User: The target is the CRISPR system Cms protein Csm2 from Desulfovibrio: MIDYYMDKDKQELNPIWVDEKAREAAESFFSEQGALKSSQLRKFYTNVKSLERQYQAAQGEKKIAFARILPMIKLLKAKSEYALKRKVVPESFKTWLWKNVDSVKDASDFKAFLLHFEAVVGFSAQYTKD
The starting design is a 79-residue minibinder: DDDDDDEEEEEEELDRQYELIRRAWKAVVKRIRRRKGAKGITISELSRWFERAMARAEQGDDDDDDDDDDDDDDDDEHH

The predicted pose of the binder on its target:
């Protein structure tokens, strides 16, 4: 399980998740034979971003809003499995995505996951030309 | 003409955001490395740094092209 926070009550993120760990993930996705396709990284990122937008736009209690999107967050695992079977993502990407999704228990974890994902996208630039 | 033709599709907007994230996150990482993780970084700080970096990237085609702050450098030197 990933523990994103050094201090969750203070919302202090462990910076390794937006630096070293994100860089290592990007390297693992693009250094393999059958490297991650840039369009697939973008597709998964936009899915996660769309869910964050839905959460932020929701009215009412935040815990209920998060509970409504959590199944959709978990659906990303099935999407990554399908992408793996189509050979458009490597095993390292599917494993990474499952590990992160399984670590998301509440909205704070989801925000940390999103930031980690954004850092991975950023570090992936050095391996993709588009 | 390669990178500025299409603004009509959602796919094109997502493509622009993807490119902005790539530029913006490099700038954020430079700032993180200067701090050297002496303590954790709050979600609010990171979000604010990212939003500012995104706004800079969005304002111009080469908004990281300040001669004294080039993203290609990645050094801690800021003069």
């Amino acid at each position: 399980m990933i523990d994103y926070y050094m201090d969750k009550d203070k919302q202090e993120l462990n910076p390794i998740w937006v630096d070293e760990k994100a860089r290592e993930a990007a390297e693992s996705f693009f250094s393999e034979q059958g490297a991650l396709k840039s369009s697939q990284l973008r597709k998964f990122y936009t899915n996660v971003k769309s869910l964050e937008r839905q959460y932020q736009a929701a009215q009412g209690e935040k815990k209920i809003a998060f509970a409504r999107i959590l199944p959709m967050i978990k659906l990303l695992k099935a999407k990554s499995e399908y992408a793996l079977k189509r050979k458009v993502v490597p095993e390292s990407f599917k494993t990474w995505l499952w590990k992160n999704v399984d670590s998301v228990k509440d909205a704070s974890d989801f925000k940390a996951f999103l930031l980690h994902f954004e850092a991975v996208v950023g570090f992936s630039a050095q391996y993709t030309k588009d | 003409d390669d990178d500025d033709d299409d603004e009509e599709e959602e796919e094109e907007e997502l493509d622009r955001q993807y490119e902005l994230i790539r530029r913006a996150w490099k700038a954020v990482v430079k700032r993180i490395r200067r701090r050297k993780g002496a303590k954790g970084i709050t979600i609010s700080e990171l979000s604010r740094w990212f939003e500012r970096a995104m706004a800079r990237a969005e304002q111009g085609d080469d908004d990281d092209d300040d001669d004294d702050d080039d993203d290609d450098d990645d050094d801690d030197e800021h003069h």
Where does it sit?

Model: All structures and outcomes here are computed predictions, plausible but untested by experiment. The binder's first helix runs from target R42 and Y45 past V121 to D19, setting its W25 among target V18, E118, A119, G122 and F123. Binder I41, in a loop, and I43, in the second helix, form backbone hydrogen bonds with target L13 and Q11.

User: Does the L14F, D15R, I43V variant outperform the start?

Model: No, they are predicted to perform alike, so the start remains the working design. The binder shifts, and position 14 moves from target T46 to R42 and Y45. Binder E10 takes over D15's salt bridge with target R42, possibly compensating. The shorter V43 loses target L13 but keeps its backbone bond.

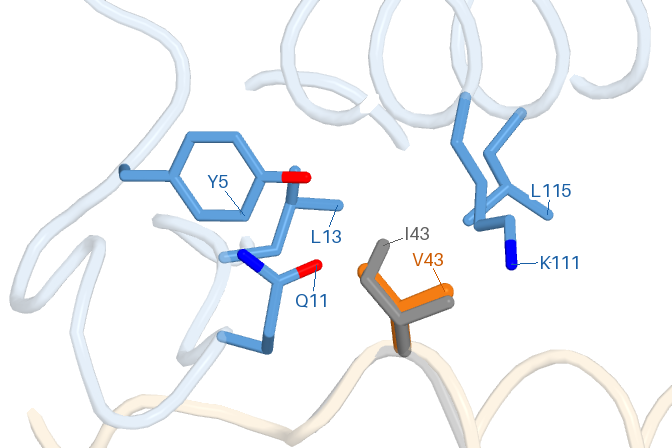
I43V beside target Y5, L13 and L115, with the old side chain gray, the new one orange and target residues blue. Throughout, dashed lines are the polar contacts of just the one model drawn; a bond that most other predictions lack is treated as absent in the text.

User: True or false: D15P, Y18Q and R22A strengthen binding.

Model: False; predicted binding is essentially unchanged, and they are dropped. In a shifted pose, P15 forfeits the salt bridge, Q18 trades packing against target L41 and R42 for hydrogen bonds to V121 and T128, and A22 meets target G122. Gains may offset losses along this first helix.

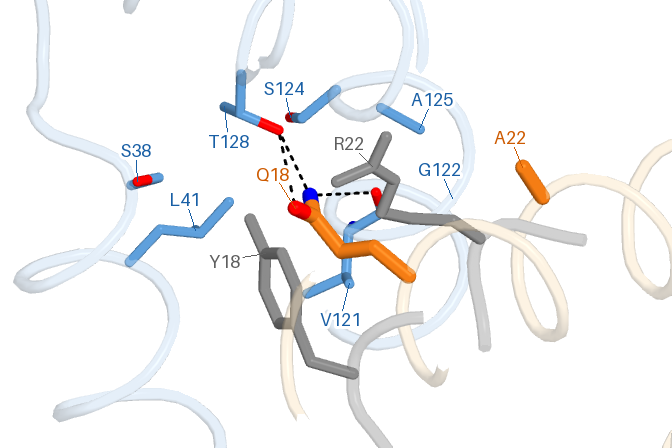
Y18Q and R22A near target V121, G122 and T128.

User: Do L14F and I41M compromise binding?

Model: Yes, predicted binding is weaker, so the working design stays. L14 originally rests on target T46 and I41 pairs with target L13, but the variant cannot be placed reliably, leaving the cause unclear.

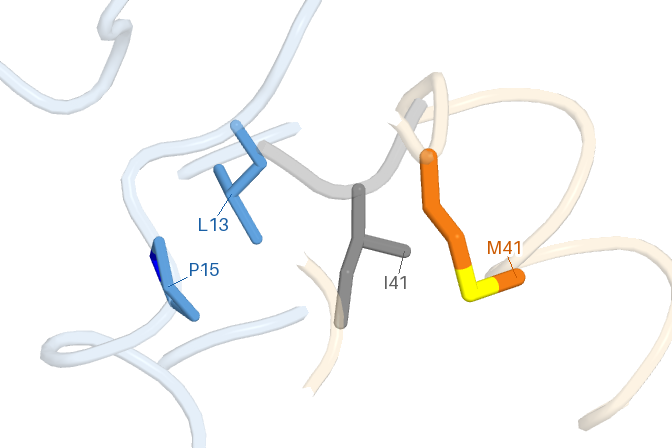
I41M beside target L13 and P15.

User: Does I41E with I43K outperform the working design?

Model: No, it is predicted to underperform by far. Its placement is uncertain, though charged side chains plausibly suit this stretch poorly, since I43 lies against nonpolar parts of target Y5, L13 and L115.

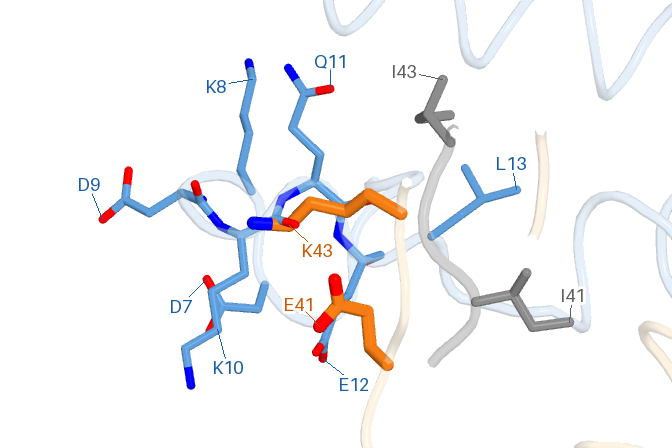
I41E and I43K, laid onto the earlier pose, near target Q11, E12 and L13.

User: True or false: E19R, R22K and I32H strengthen binding.

Model: False; modelled binding is about the same, and none is kept. Position 19 has no lasting contact either way. K22 leaves target V121 and hydrogen-bonds to S38 and T128, while H32 exchanges target V18 for P15 and D19.

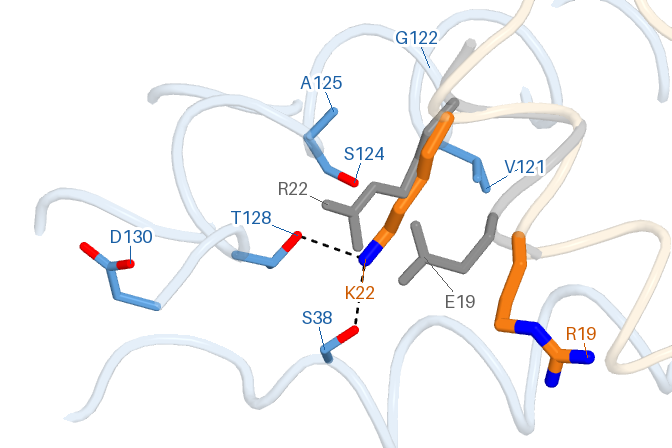
R22K and E19R near target S38, A125 and T128.

User: Do D6S and I43V compromise binding?

Model: No, they are a predicted improvement, and both enter the working design. Loop position 6 holds no contact before or after. V43 retains isoleucine's contacts and adds packing against target Q11. The smaller branched side chain may fit better, though this trial does not isolate it.

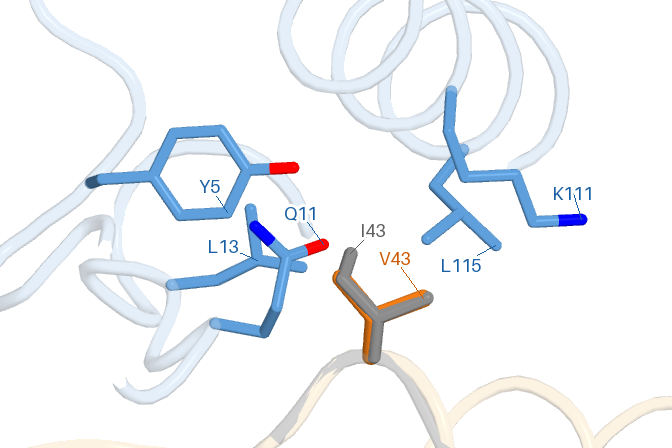
I43V among target Y5, Q11, L13 and L115.

User: Does the L14K, Q17R, K39R variant outperform this new working design?

Model: No, its predicted binding is far weaker. L14 lies against target T46, K49 and R53, whereas K14 only grazes target R42. R17 loses a faint contact with target K49, and loop residue 39 stays marginal. Adding positive charge beside a basic patch is a plausible cause.

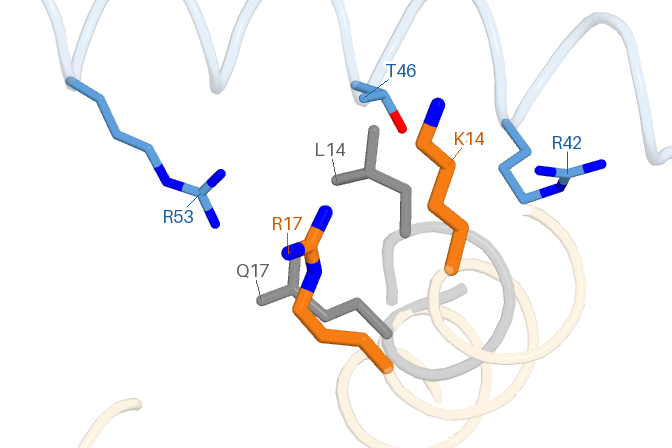
L14K and Q17R near target R42, T46 and R53, with the old binder laid onto the new pose.

User: True or false: E11A, L14F and Y18A strengthen binding.

Model: False; expected binding hardly changes, so they are set aside. The binder shifts, and F14 takes over target L41, R42, Y45 and V121, previously covered by binder Y18. Both alanines make only glancing contact. One aromatic ring seems to stand in for another.

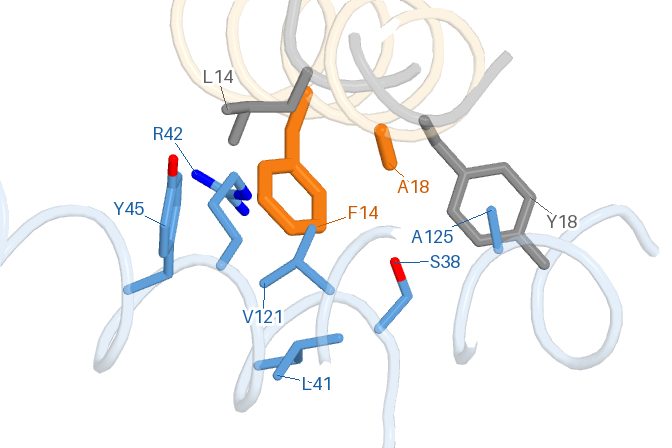
L14F and Y18A near target L41, R42, Y45 and V121, with the old binder laid onto the new pose.

User: Do Q17N and I41F compromise binding?

Model: Yes, severely, according to the prediction. N17 loses a light touch on target K49, while F41 keeps the backbone bond to target L13 and the packing against P15. Binder W25 loses target F123, and binder L46 moves from target V18 to L13. These modest changes do not clearly explain so large a drop.

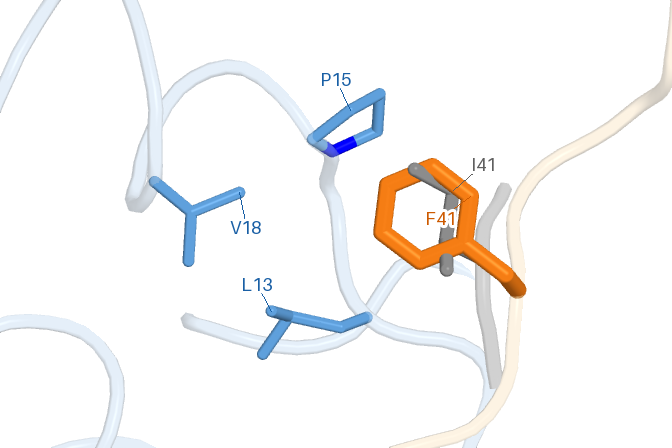
I41F beside target L13, P15 and V18.

User: Does the L14F, Y18A, K26E variant outperform the working design?

Model: Yes, it is predicted to outperform, and all three are carried forward. The pose shifts again, with F14 covering target L41, R42 and V121 as A18 makes room. Farther along the first helix, where K26 has no stable partner, E26 forms a salt bridge with target R23 and lies against F123. The earlier L14F, Y18A variant only ties, which points to E26, although keeping binder E11 may also matter.

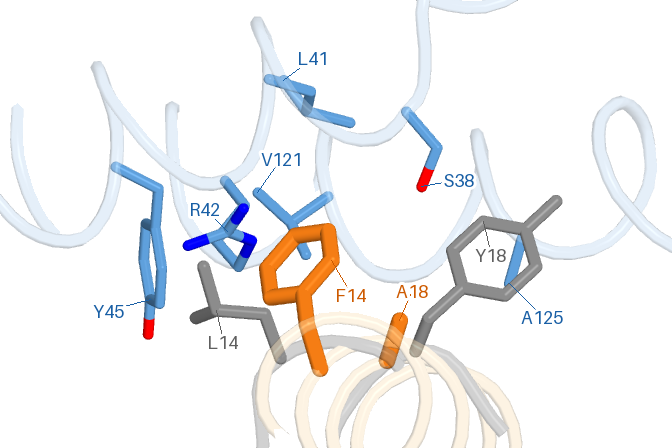
L14F and Y18A near target L41, R42 and V121, with the old binder laid onto the new pose.

User: True or false: F14Y and F50L strengthen binding.

Model: False; predicted binding gets weaker. Y14 keeps target R42 and V121 but loses L41, and L50 in the second helix scarcely reaches target E118, where F50 rests. The added hydroxyl, the smaller side chain at 50, or both could be responsible.

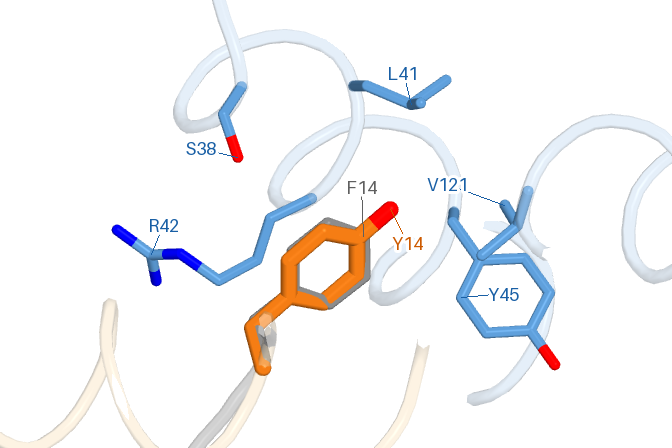
F14Y near target L41, R42 and V121.

User: Do S44D and D71E compromise binding?

Model: No, they match the working design in the prediction and are not adopted. Neither position 44 in the second helix nor 71 in the tail engages the target consistently, before or after.

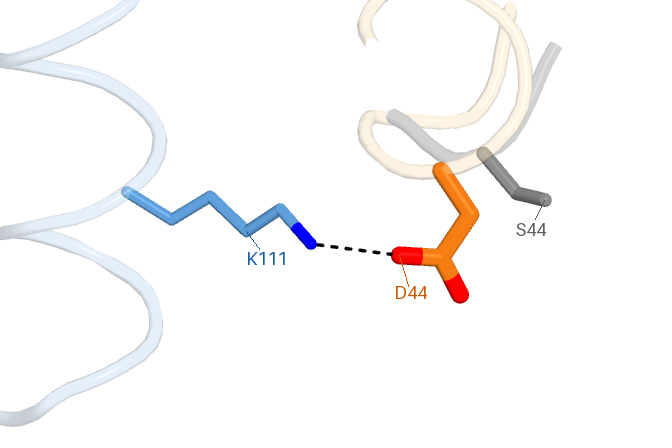
S44D near target K111.

User: Does the E11M, F14A, I21E variant outperform the working design?

Model: No, it is expected to underperform. M11 gains target S39, but A14 loses target L41 and V121, and E21 gives up isoleucine's packing against target E118 and G122. Binder E10 and D15 also lose polar contacts. Removing the ring or placing an acid near target E118 could each be costly.

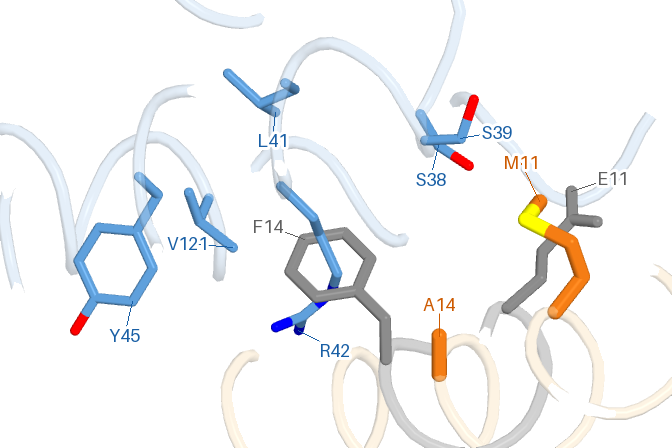
F14A and E11M near target S39, L41, R42 and V121.

User: True or false: E7T, R22K and E26L strengthen binding.

Model: False; computed binding is essentially unchanged, and the working design stands. Position 7 stays unengaged, and K22 covers target G122 and A125 as arginine does. L26 loses the salt bridge with target R23 but still meets F123, suggesting that the bridge is dispensable here.

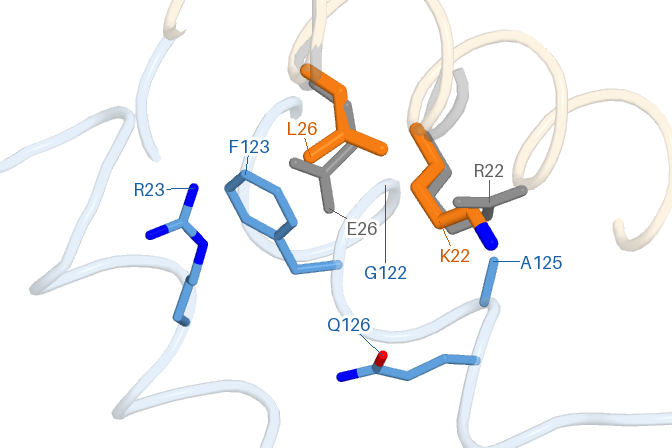
R22K and E26L near target R23, G122, F123 and A125.

User: Do F14M and V43I compromise binding?

Model: Yes, the predicted loss is large. M14 loses target L41 and V121, and binder E10's salt bridge with target R42 disappears. I43 keeps valine's contacts and adds target L13. Flexible methionine may replace the ring poorly, but restoring isoleucine could contribute too.

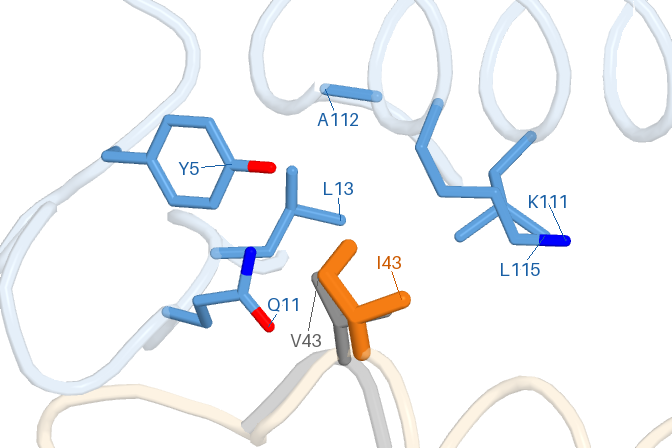
V43I among target Y5, Q11, L13 and L115.

User: Does the E10M, I21A, H79Q variant outperform the working design?

Model: Yes, predicted binding improves, and all three are kept. M10 lies against target R42 while binder E7 takes over the salt bridge. A21 withdraws from target E118, which binder W25 now contacts through packing and a hydrogen bond to its backbone. Terminal Q79 merely brushes target K10. Alanine may let the tryptophan settle closer, but no replacement is tested alone.

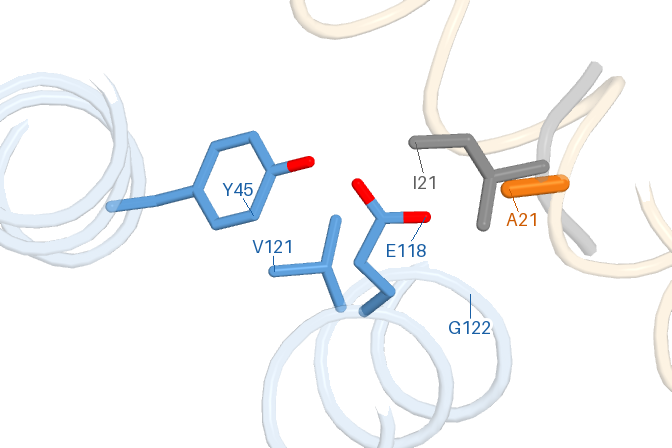
I21A near target Y45, E118, V121 and G122.

User: Which design is best overall?

Model: This last one, predicted to bind far better than the start, with a confidently modelled interface. It carries D6S, E10M, L14F, Y18A, I21A, K26E, I43V and H79Q: DDDDDSEEEMEEEFDRQAELARRAWEAVVKRIRRRKGAKGITVSELSRWFERAMARAEQGDDDDDDDDDDDDDDDDEHQ

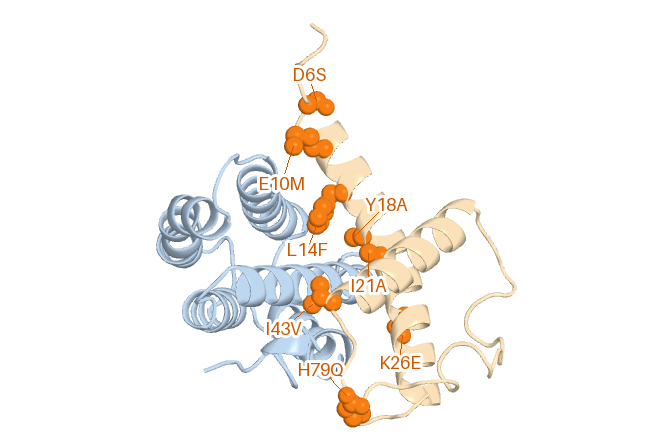
The final complex, with the target pale blue, the binder pale orange and side chains that differ from the start as orange spheres.

User: What does this target want from a binder?

Model: The predictions favor phenylalanine at binder position 14, against target L41, R42, Y45 and V121, together with small residues at binder 18 and 21. Binder W25, never replaced, fills the patch around target V18, E118 and F123, and position 26 reaches target F123 with either glutamate or leucine. Binder E7 and E11 complement target R42, and binder R33 pairs with target D19. Isoleucine at 41 and valine at 43 are favored where the backbone pairs with target L13 and Q11, as is phenylalanine at 50 against target E118.

Because the replacements come in groups, the warnings are inferences. The predictions discourage added positive charge at binder 14 and 17, giving up F14 once Y18 is gone, an acid at 21, charges at 41 and 43, and longer or bulkier side chains at 41.